Antibody Fv recognition of the Pcf11 CID domain

The target is the CID domain of human pre-mRNA cleavage complex 2 protein Pcf11.

Target sequence: AREDACRDYQSSLEDLTFNSKPHINMLTILAEENLPFAKEIVSLIEAQTAKAPSSEKLPVMYLMDSIVKNVGREYLTAFTKNLVATFICVFEKVDENTRKSLFKLRSTWDEIFPLKKLYALDVRVNSLD

Starting Fv, numbered sequentially along each chain: VH: QVQLQESGPGLVKPSETLSLTCTVSGFSVSKHFLHWVRQAPGKGLEWLGVIYYKGRTNYNTPFTSRLTISVDTSKNQFSLKLSSVTAADTAVYYCARLVTKNGDHWGQGTLVTVSS VL: EIVLTQSPDFQSVTPKEKVTITCRASQSVSNGLHWYQQKPDQSPKLLIKHATTLESGIPSRFSGSGSGTDFTLTINSLEAEDAATYYCQQGFDLPYTFGQGTKLEIK

Predicted starting complex, target first:
């Protein structure tokens, strides 16, 4: 049950290689259906942001965004834990156009993530930019 | 080795229902986006619809009233039914799993002719 | 529905020439644009995925460029075996759509 759900999620997650609305929506629905395994699924998504090629990192960040906005609950708490590290890891490794997209994504988070966490994120991004 | 294979009658009478089955090996039909695409003789490719997770479907607008795509997980198959066919529905029909990290996979196609 | 418009519809080309085929989307499809080759009586064959990524096993004379709404397929130094019909296809949003096709013939 748990192992099967995570294996299936990981397999579909690895196929998210471009900004595909249907794919992101499906992975968001799967995340909601596997809410009891939220910590494990968040870990899979965070690992994918690290291991994906630079050109494939942004769609995974859009998936995180979709899950926190459309499912929330345990996913919001779990993603918040490593939010700064995850964002910075991606920000450091992508091109300028992708950084613009990340800034736009960040701009939608003021009412989603805790403001203290977002402040820490913004300080780290400013020190690297 | 991923394979998709279309099967079904090659001749269908006008006003009846065109029915095709795609048999899949090398992956599970329940875990992927699975598409039907057709091509009328001498014409371009036309996307018909998709079935995916938990039997969710999306159909190309002209076909929403006539098209049904379904899945049979026990046989690892998915199917197409197109009701009220006319000569305009004569085409080669393809089943496909479109663009994954490992490329895409198409069946060989099957010609369905609508004729009295 | 996202409409894809290819240009030209038809081109007759001498071997070894450079060939350019364009695809314009009615709205942005990000990098969710793919290029297919289809020869008579065959299934479509994926050439370029994600606008610019060459599919495994496809000759390096094929390349893709663009993002958003304007995309180009280029064949550097056309070979006789490249005579085929070429289609762009968007996988950004449902319903998926194909361009009308571009037929290449060898002079």
């Amino acid at each position: 049950a748990r192992e099967d759900a995570c294996r299936d999620y990981q397999s579909s997650l690895e196929d998210l290689t471009f900004n595909s609305k249907p794919h992101i929506n499906m992975l968001t629905i799967l995340a909601e259906e596997n809410l009891p395994f939220a910590k494990e699924i968040v870990s899979l998504i965070e690992a994918q942001t690290a291991k994906a090629p630079s050109s494939e990192k942004l769609p995974v960040m859009y998936l995180m965004d979709s899950i926190v906005k459309n499912v929330g609950r345990e996913y919001l708490t779990a993603f918040t834990k490593n939010l700064v590290a995850t964002f910075i890891c991606v920000f450091e490794k992508v091109d300028e156009n992708t950084r613009k997209s990340l800034f736009k994504l960040r701009s939608t988070w003021d009412e989603i993530f805790p403001l203290k966490k977002l402040y820490a994120l913004d300080v780290r991004v400013n020190s690297l930019d | 080795q991923v394979q998709l294979q279309e099967s079904g009658p090659g001749l269908v009478k006008p006003s009846e229902t065109l029915s095709l089955t795609c048999t899949v090996s090398g992956f599970s039909v329940s875990k992927h986006f699975l598409h039907w695409v057709r091509q009328a003789p001498g014409k371009g490719l036309e996307w018909l619809g998709v079935i995916y997770y938990k039997g969710r479907t999306n159909y190309n607008t002209p076909f929403t009233s006539r098209l049904t795509i379904s899945v049979d997980t026990s046989k690892n198959q998915f199917s197409l039914k197109l009701s009220s066919v006319t000569a305009a529905d004569t085409a080669v029909y393809y089943c496909a799993r479109l663009v994954t990290k490992n490329g895409d996979h198409w069946g060989q196609g099957t010609l369905v002719t609508v004729s009295s | 529905e996202i409409v894809l418009t290819q240009s030209p519809d038809f081109q007759s080309v001498t071997p070894k020439e450079k060939v350019t085929i364009t695809c314009r989307a009615s709205q942005s499809v990000s990098n969710g644009l793919h290029w297919y080759q289809q020869k008579p009586d065959q299934s479509p064959k994926l050439l370029i995925k994600h606008a610019t990524t060459l599919e495994s096993g496809i000759p390096s004379r094929f390349s893709g460029s663009g993002s958003g709404t304007d995309f180009t397929l280029t064949i550097n130094s056309l070979e006789a075996e490249d005579a085929a019909t070429y289609y762009c296809q968007q996988g950004f949003d449902l319903p998926y759509t194909f361009g009308q096709g571009t037929k290449l013939e060898i002079k």

Every structure and effect on binding described here is predicted by computation, not measured.

1. With heavy-chain R56Y and K101R and light-chain G32A, the design ranks higher than the start and becomes the parent. Heavy-chain K101 forms a salt bridge with target E14. The arginine instead pairs with target E56, hydrogen-bonds to E14's backbone and to D15, and rests against T17, as suits a long residue rich in hydrogen-bond donors. Light-chain A32 adds a methyl against target F18. Together these gains may outweigh heavy-chain Y56's looser contact with target I29 and light-chain H50's lost hydrogen bond to target T17.

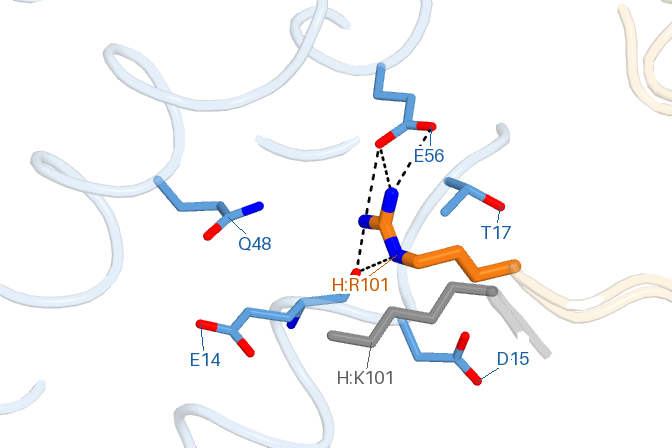
Heavy-chain K101R, with the old side chain gray, the new one orange, and target E14, D15, T17 and E56 blue. These views use one predicted model apiece and draw its polar contacts as dashes; only those that persist from model to model count as bonds in the text.

2. Heavy-chain L98P with light-chain A32G and F92Y ranks lower than the parent. Light-chain Y92 preserves the phenylalanine's contacts with target N19 and K21, but the glycine only grazes target F18. That lost packing may matter, as may proline's constraint on CDR-H3, although heavy-chain position 98 has no lasting target contact either way.

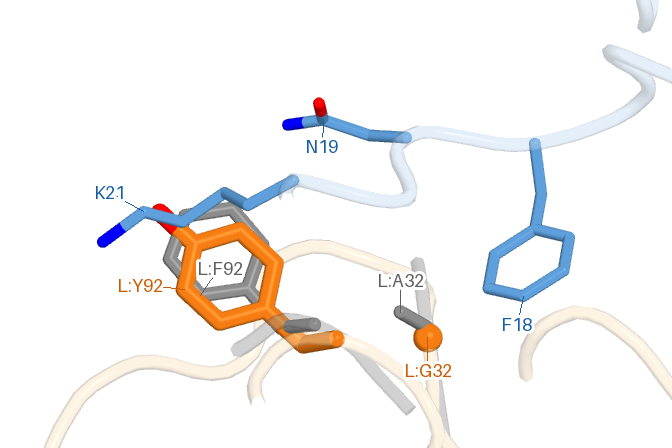
Light-chain F92Y and A32G beside target F18, N19 and K21.

3. Heavy-chain K31E, T100R and R101N send the design far lower, and it has no reliable placement on the target. Asparagine lacks the reach and charge that heavy-chain R101 offers target E56, a plausible cost. The new glutamate could also repel target D8.

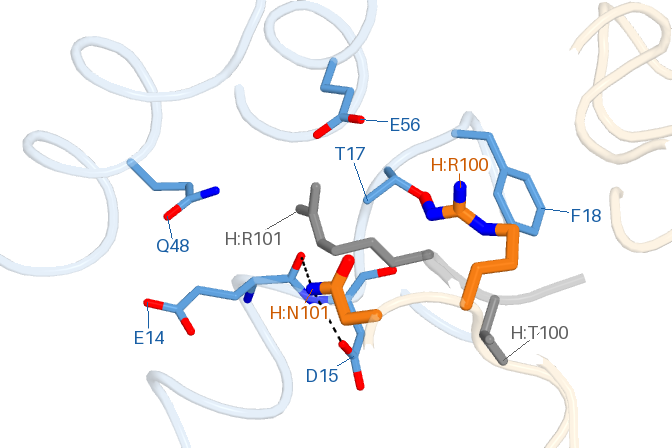
Heavy-chain R101N and T100R with target E14, D15, T17 and E56.

4. Light-chain G91A, L94W and Y96V leave the ranking about level, so the parent stays. The alanine settles against target F18, the tryptophan covers target P22 as leucine does, and the valine gives up faint contact with target S20 and P22. New heavy-chain hydrogen bonds to target S12 and D15 may offset losses such as heavy-chain K54's salt bridge with target E33.

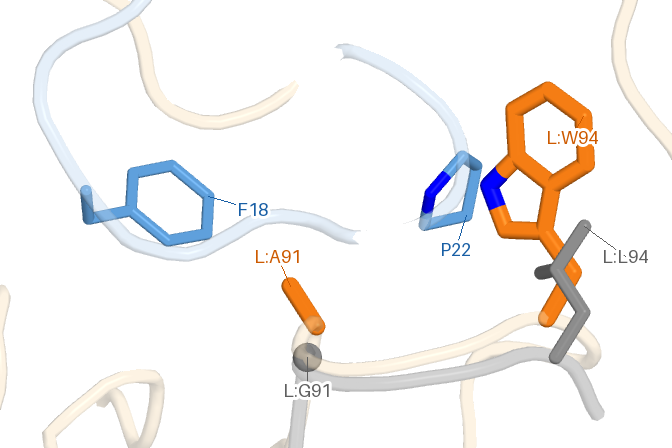
Light-chain G91A and L94W with target F18 and P22.

5. Combining heavy-chain Y52V and R101H with light-chain F92Q gives a far lower rank and an uncertain binding geometry. In the parent, the two aromatic rings lie against target M26, N19 and K21. Their removal probably costs packing, while a short, mostly neutral histidine is unlikely to sustain the salt bridge to target E56.

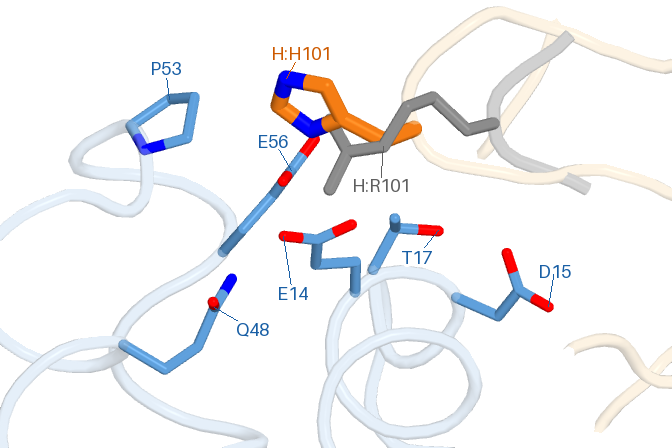
Heavy-chain R101H with target E14, D15, T17 and E56.

6. The variant carrying heavy-chain R101N and light-chain F92G and D93Y ranks far lower. Its position on the target is unresolved, but the changes remove the parent's charged partners for target E56 and K21, along with the ring against N19 and K21. Any of these losses could contribute.

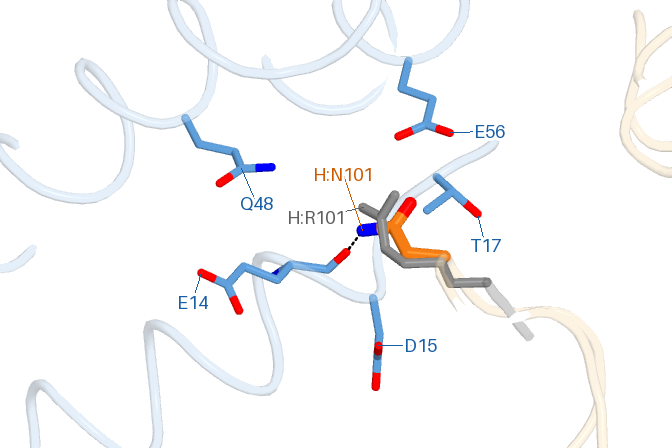
Heavy-chain R101N with target E14, D15, T17 and E56.

7. Heavy-chain T100N joins light-chain D93Q and L94W, and the result ranks far lower, without a dependable model of the complex. Since the tryptophan is tolerated in round 4, suspicion falls more on the glutamine, which cannot replace aspartate's charge opposite target K21, or on the asparagine near target D15.

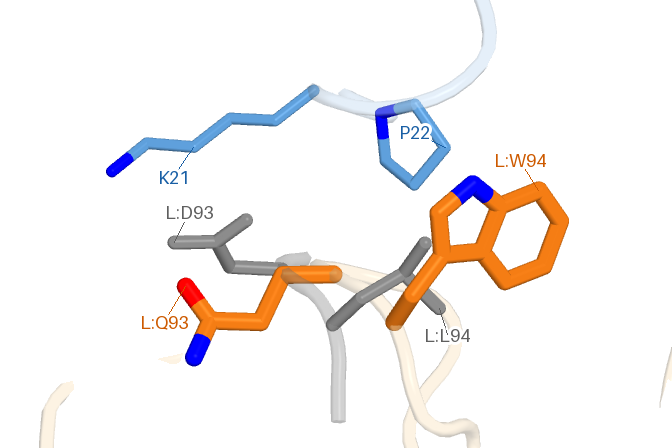
Light-chain D93Q and L94W with target K21 and P22.

8. With light-chain N31D, F92L and Y96V, the design ranks far lower and finds no settled orientation. Leucine is hydrophobic but may not reproduce phenylalanine's flat face against target N19 and K21. The aspartate also brings a charge near target F18, so the cause remains open.

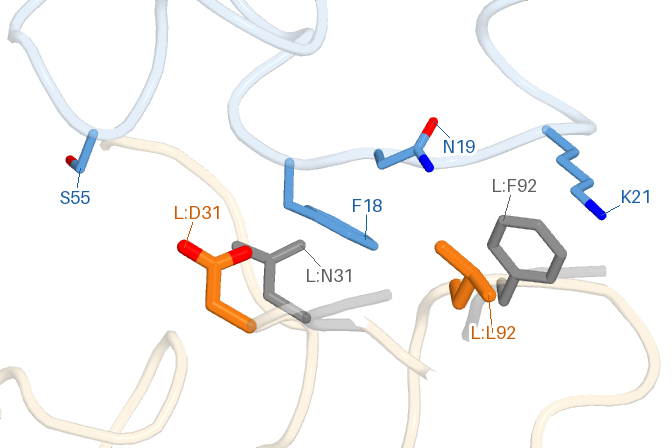
Light-chain F92L and N31D with target F18, N19 and K21.

9. Light-chain H50Y, G91S and F92Q together rank far lower, and the new contacts cannot be trusted. Judging from the parent, glutamine would forfeit ring packing on target N19 and K21, while the larger tyrosine and serine might crowd target F18.

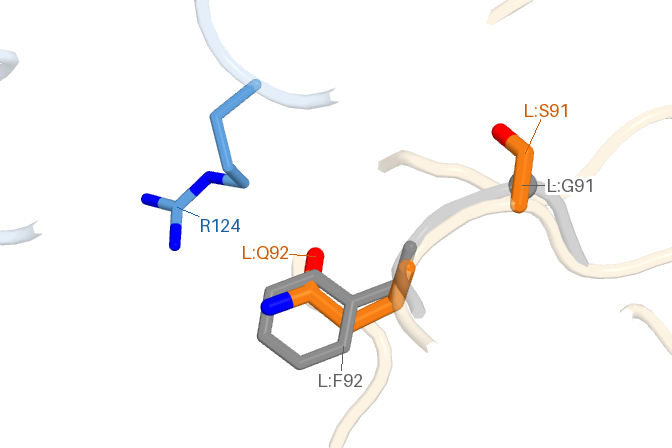
Light-chain F92Q and G91S with target R124, the parent overlaid on the variant.

10. Heavy-chain Y53F plus light-chain H50Y and D93Q ranks far lower, with no well-defined complex. The phenylalanine retains a ring that could meet target M26 and L30. Likelier costs are the missing charge opposite target K21 and extra bulk beside target T17 and F18.

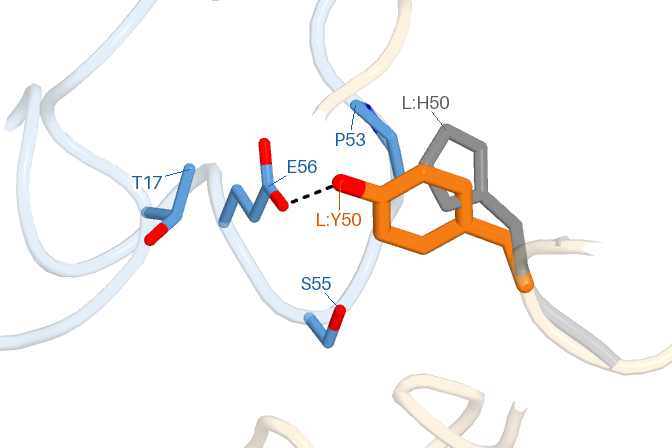
Light-chain H50Y with target T17, P53, S55 and E56, the parent overlaid on the variant.

11. With heavy-chain G55A and light-chain S30D and G91A, the design ranks higher and becomes the parent. Heavy-chain A55 reaches target M26 and L30, where glycine makes no stable contact, and neighbouring heavy-chain Y56 now lies against target P22, M26 and I29. Light-chain D30 keeps serine's hydrogen bond to target N19, and light-chain A91 meets target F18. The added nonpolar contact may outweigh heavy-chain K54's lost salt bridge to target E33. Light-chain G91A also appears in the level result of round 4, so its own contribution is uncertain.

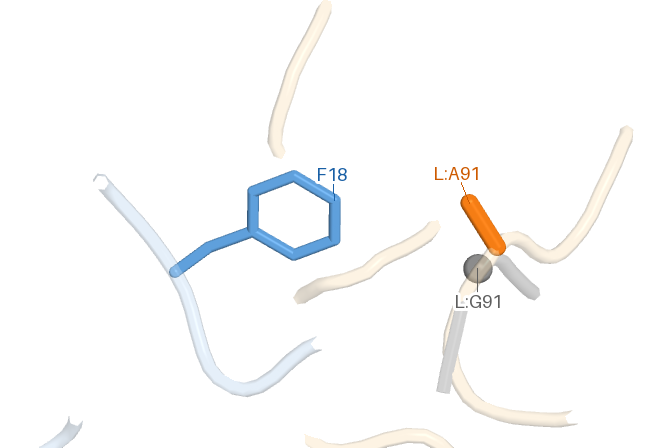
Light-chain G91A beside target F18.

12. Heavy-chain Y56R with light-chain A32S and Y96V ranks far lower than this parent. The Fv shifts, and the arginine trades tyrosine's packing on target P22, M26 and I29 for a salt bridge with E33. Heavy-chain A55 also leaves target M26 and L30. The serine keeps contact with target F18 and adds a hydrogen bond to N19's backbone, but the polar gains apparently do not repay the lost packing.

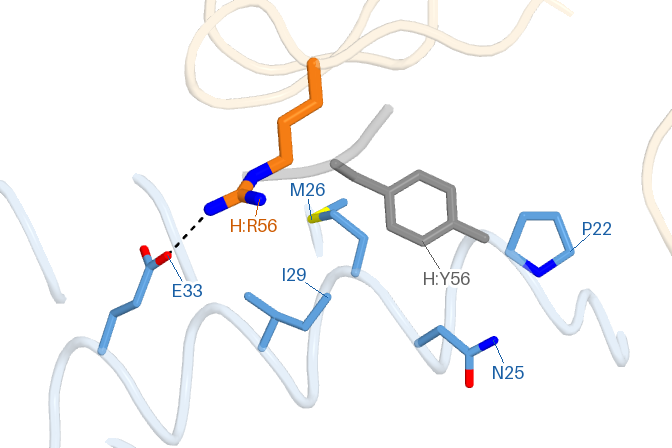
Heavy-chain Y56R with target P22, M26, I29 and E33.

13. Heavy-chain Y52F and light-chain H50S and L94I move the design higher, making it the parent. The phenylalanine and isoleucine preserve contact with target M26 and P22, respectively, while the serine largely withdraws from target F18. Heavy-chain V99 now meets F18, light-chain D30 fits against target N19, and light-chain N31 hydrogen-bonds to N19's backbone. The smaller serine may let nearby loops close in, though no change is tested alone.

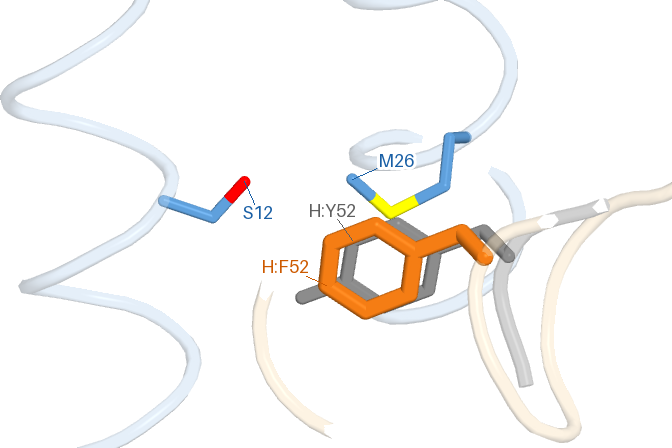
Heavy-chain Y52F with target S12 and M26.

14. The combination of heavy-chain F33L with light-chain A32Y and D93W ranks far lower and cannot be placed with confidence. It removes the ring against target H23 and M26 and the charge paired with target K21. Tyrosine may also be too large for alanine's space beside target F18.

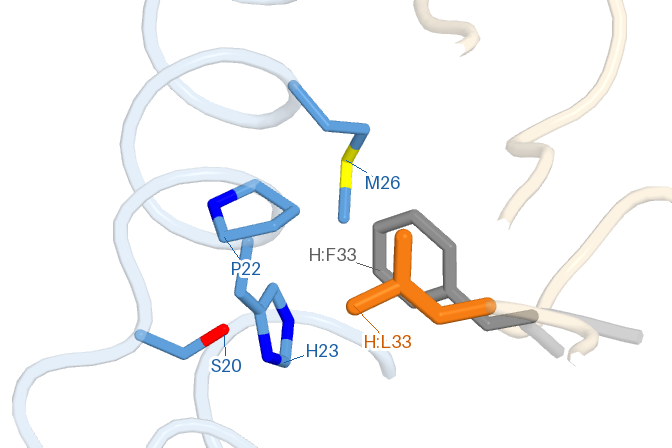
Heavy-chain F33L with target P22, H23 and M26.

15. A lower rank follows heavy-chain A55E and T100H with light-chain A91M. The histidine adds a hydrogen bond to target D15, and the methionine still touches target F18. The glutamate, however, loses alanine's contact with target M26 and L30, suggesting that a charge suits this hydrophobic patch poorly.

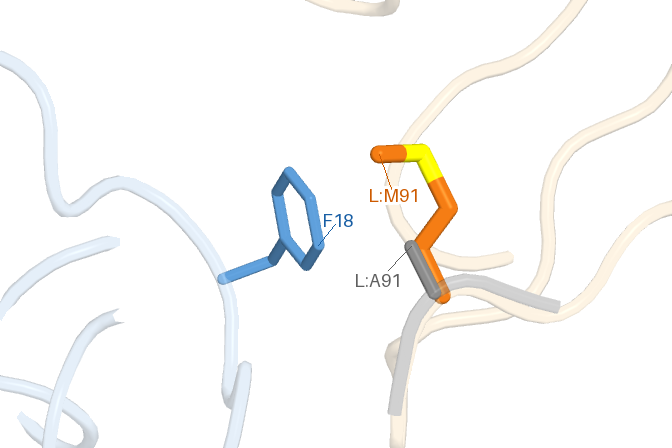
Light-chain A91M beside target F18.

16. Heavy-chain T100G and R101T with light-chain A32S rank far lower. The new threonine still hydrogen-bonds to target E14's backbone but loses arginine's contacts with T17 and E56, and the glycine scarcely reaches target D15. The serine exchanges packing on target F18 for a hydrogen bond to N19's backbone. Contact with target M26 and L30 also thins, and new salt bridges elsewhere do not appear to compensate.

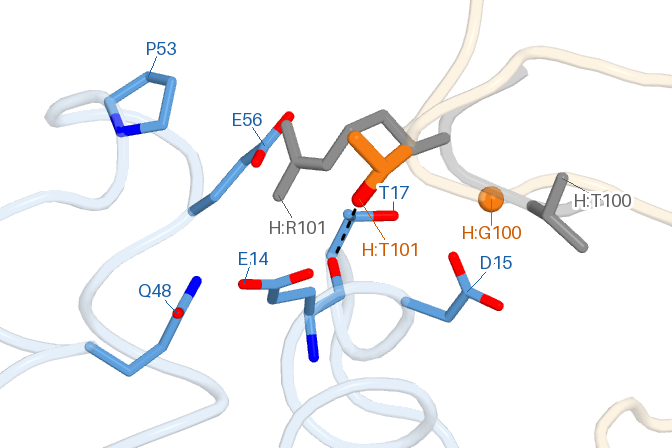
Heavy-chain R101T and T100G with target E14, D15, T17 and E56.

The best design is that of round 13, which carries the changes from rounds 1, 11 and 13. It ranks far higher than the start and has a confidently predicted interface.

Final Fv: VH: QVQLQESGPGLVKPSETLSLTCTVSGFSVSKHFLHWVRQAPGKGLEWLGVIFYKAYTNYNTPFTSRLTISVDTSKNQFSLKLSSVTAADTAVYYCARLVTRNGDHWGQGTLVTVSS VL: EIVLTQSPDFQSVTPKEKVTITCRASQSVDNALHWYQQKPDQSPKLLIKSATTLESGIPSRFSGSGSGTDFTLTINSLEAEDAATYYCQQAFDIPYTFGQGTKLEIK

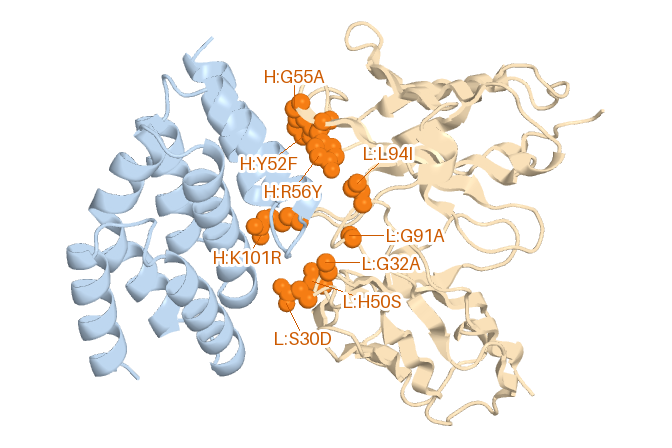
The final complex, with the target pale blue, the Fv pale orange and side chains that differ from the start as orange spheres.

The predictions favor a binder with charged anchors and closely fitted nonpolar contacts, although each preference is inferred from grouped changes. The apparent anchors are heavy-chain R101, opposite target E56, and light-chain D93, opposite target K21, with the ring of light-chain F92 alongside on N19 and K21. Every variant lacking either charge or an aromatic ring there ranks far lower.

Around target F18, the predictions favor small residues: alanine at light-chain 32 and 91 and serine at light-chain 50, with polar light-chain D30 and N31 hydrogen-bonding to target N19. The surface formed by target P22, M26 and L30 is best matched by rings at heavy-chain 33, 52 and 56, alanine at heavy-chain 55 and a hydrophobic side chain at light-chain 94. The predictions argue against neutralizing the anchors, placing tyrosine at light-chain 32 or 50, and trading the packing at heavy-chain 55 or 56 for a charge.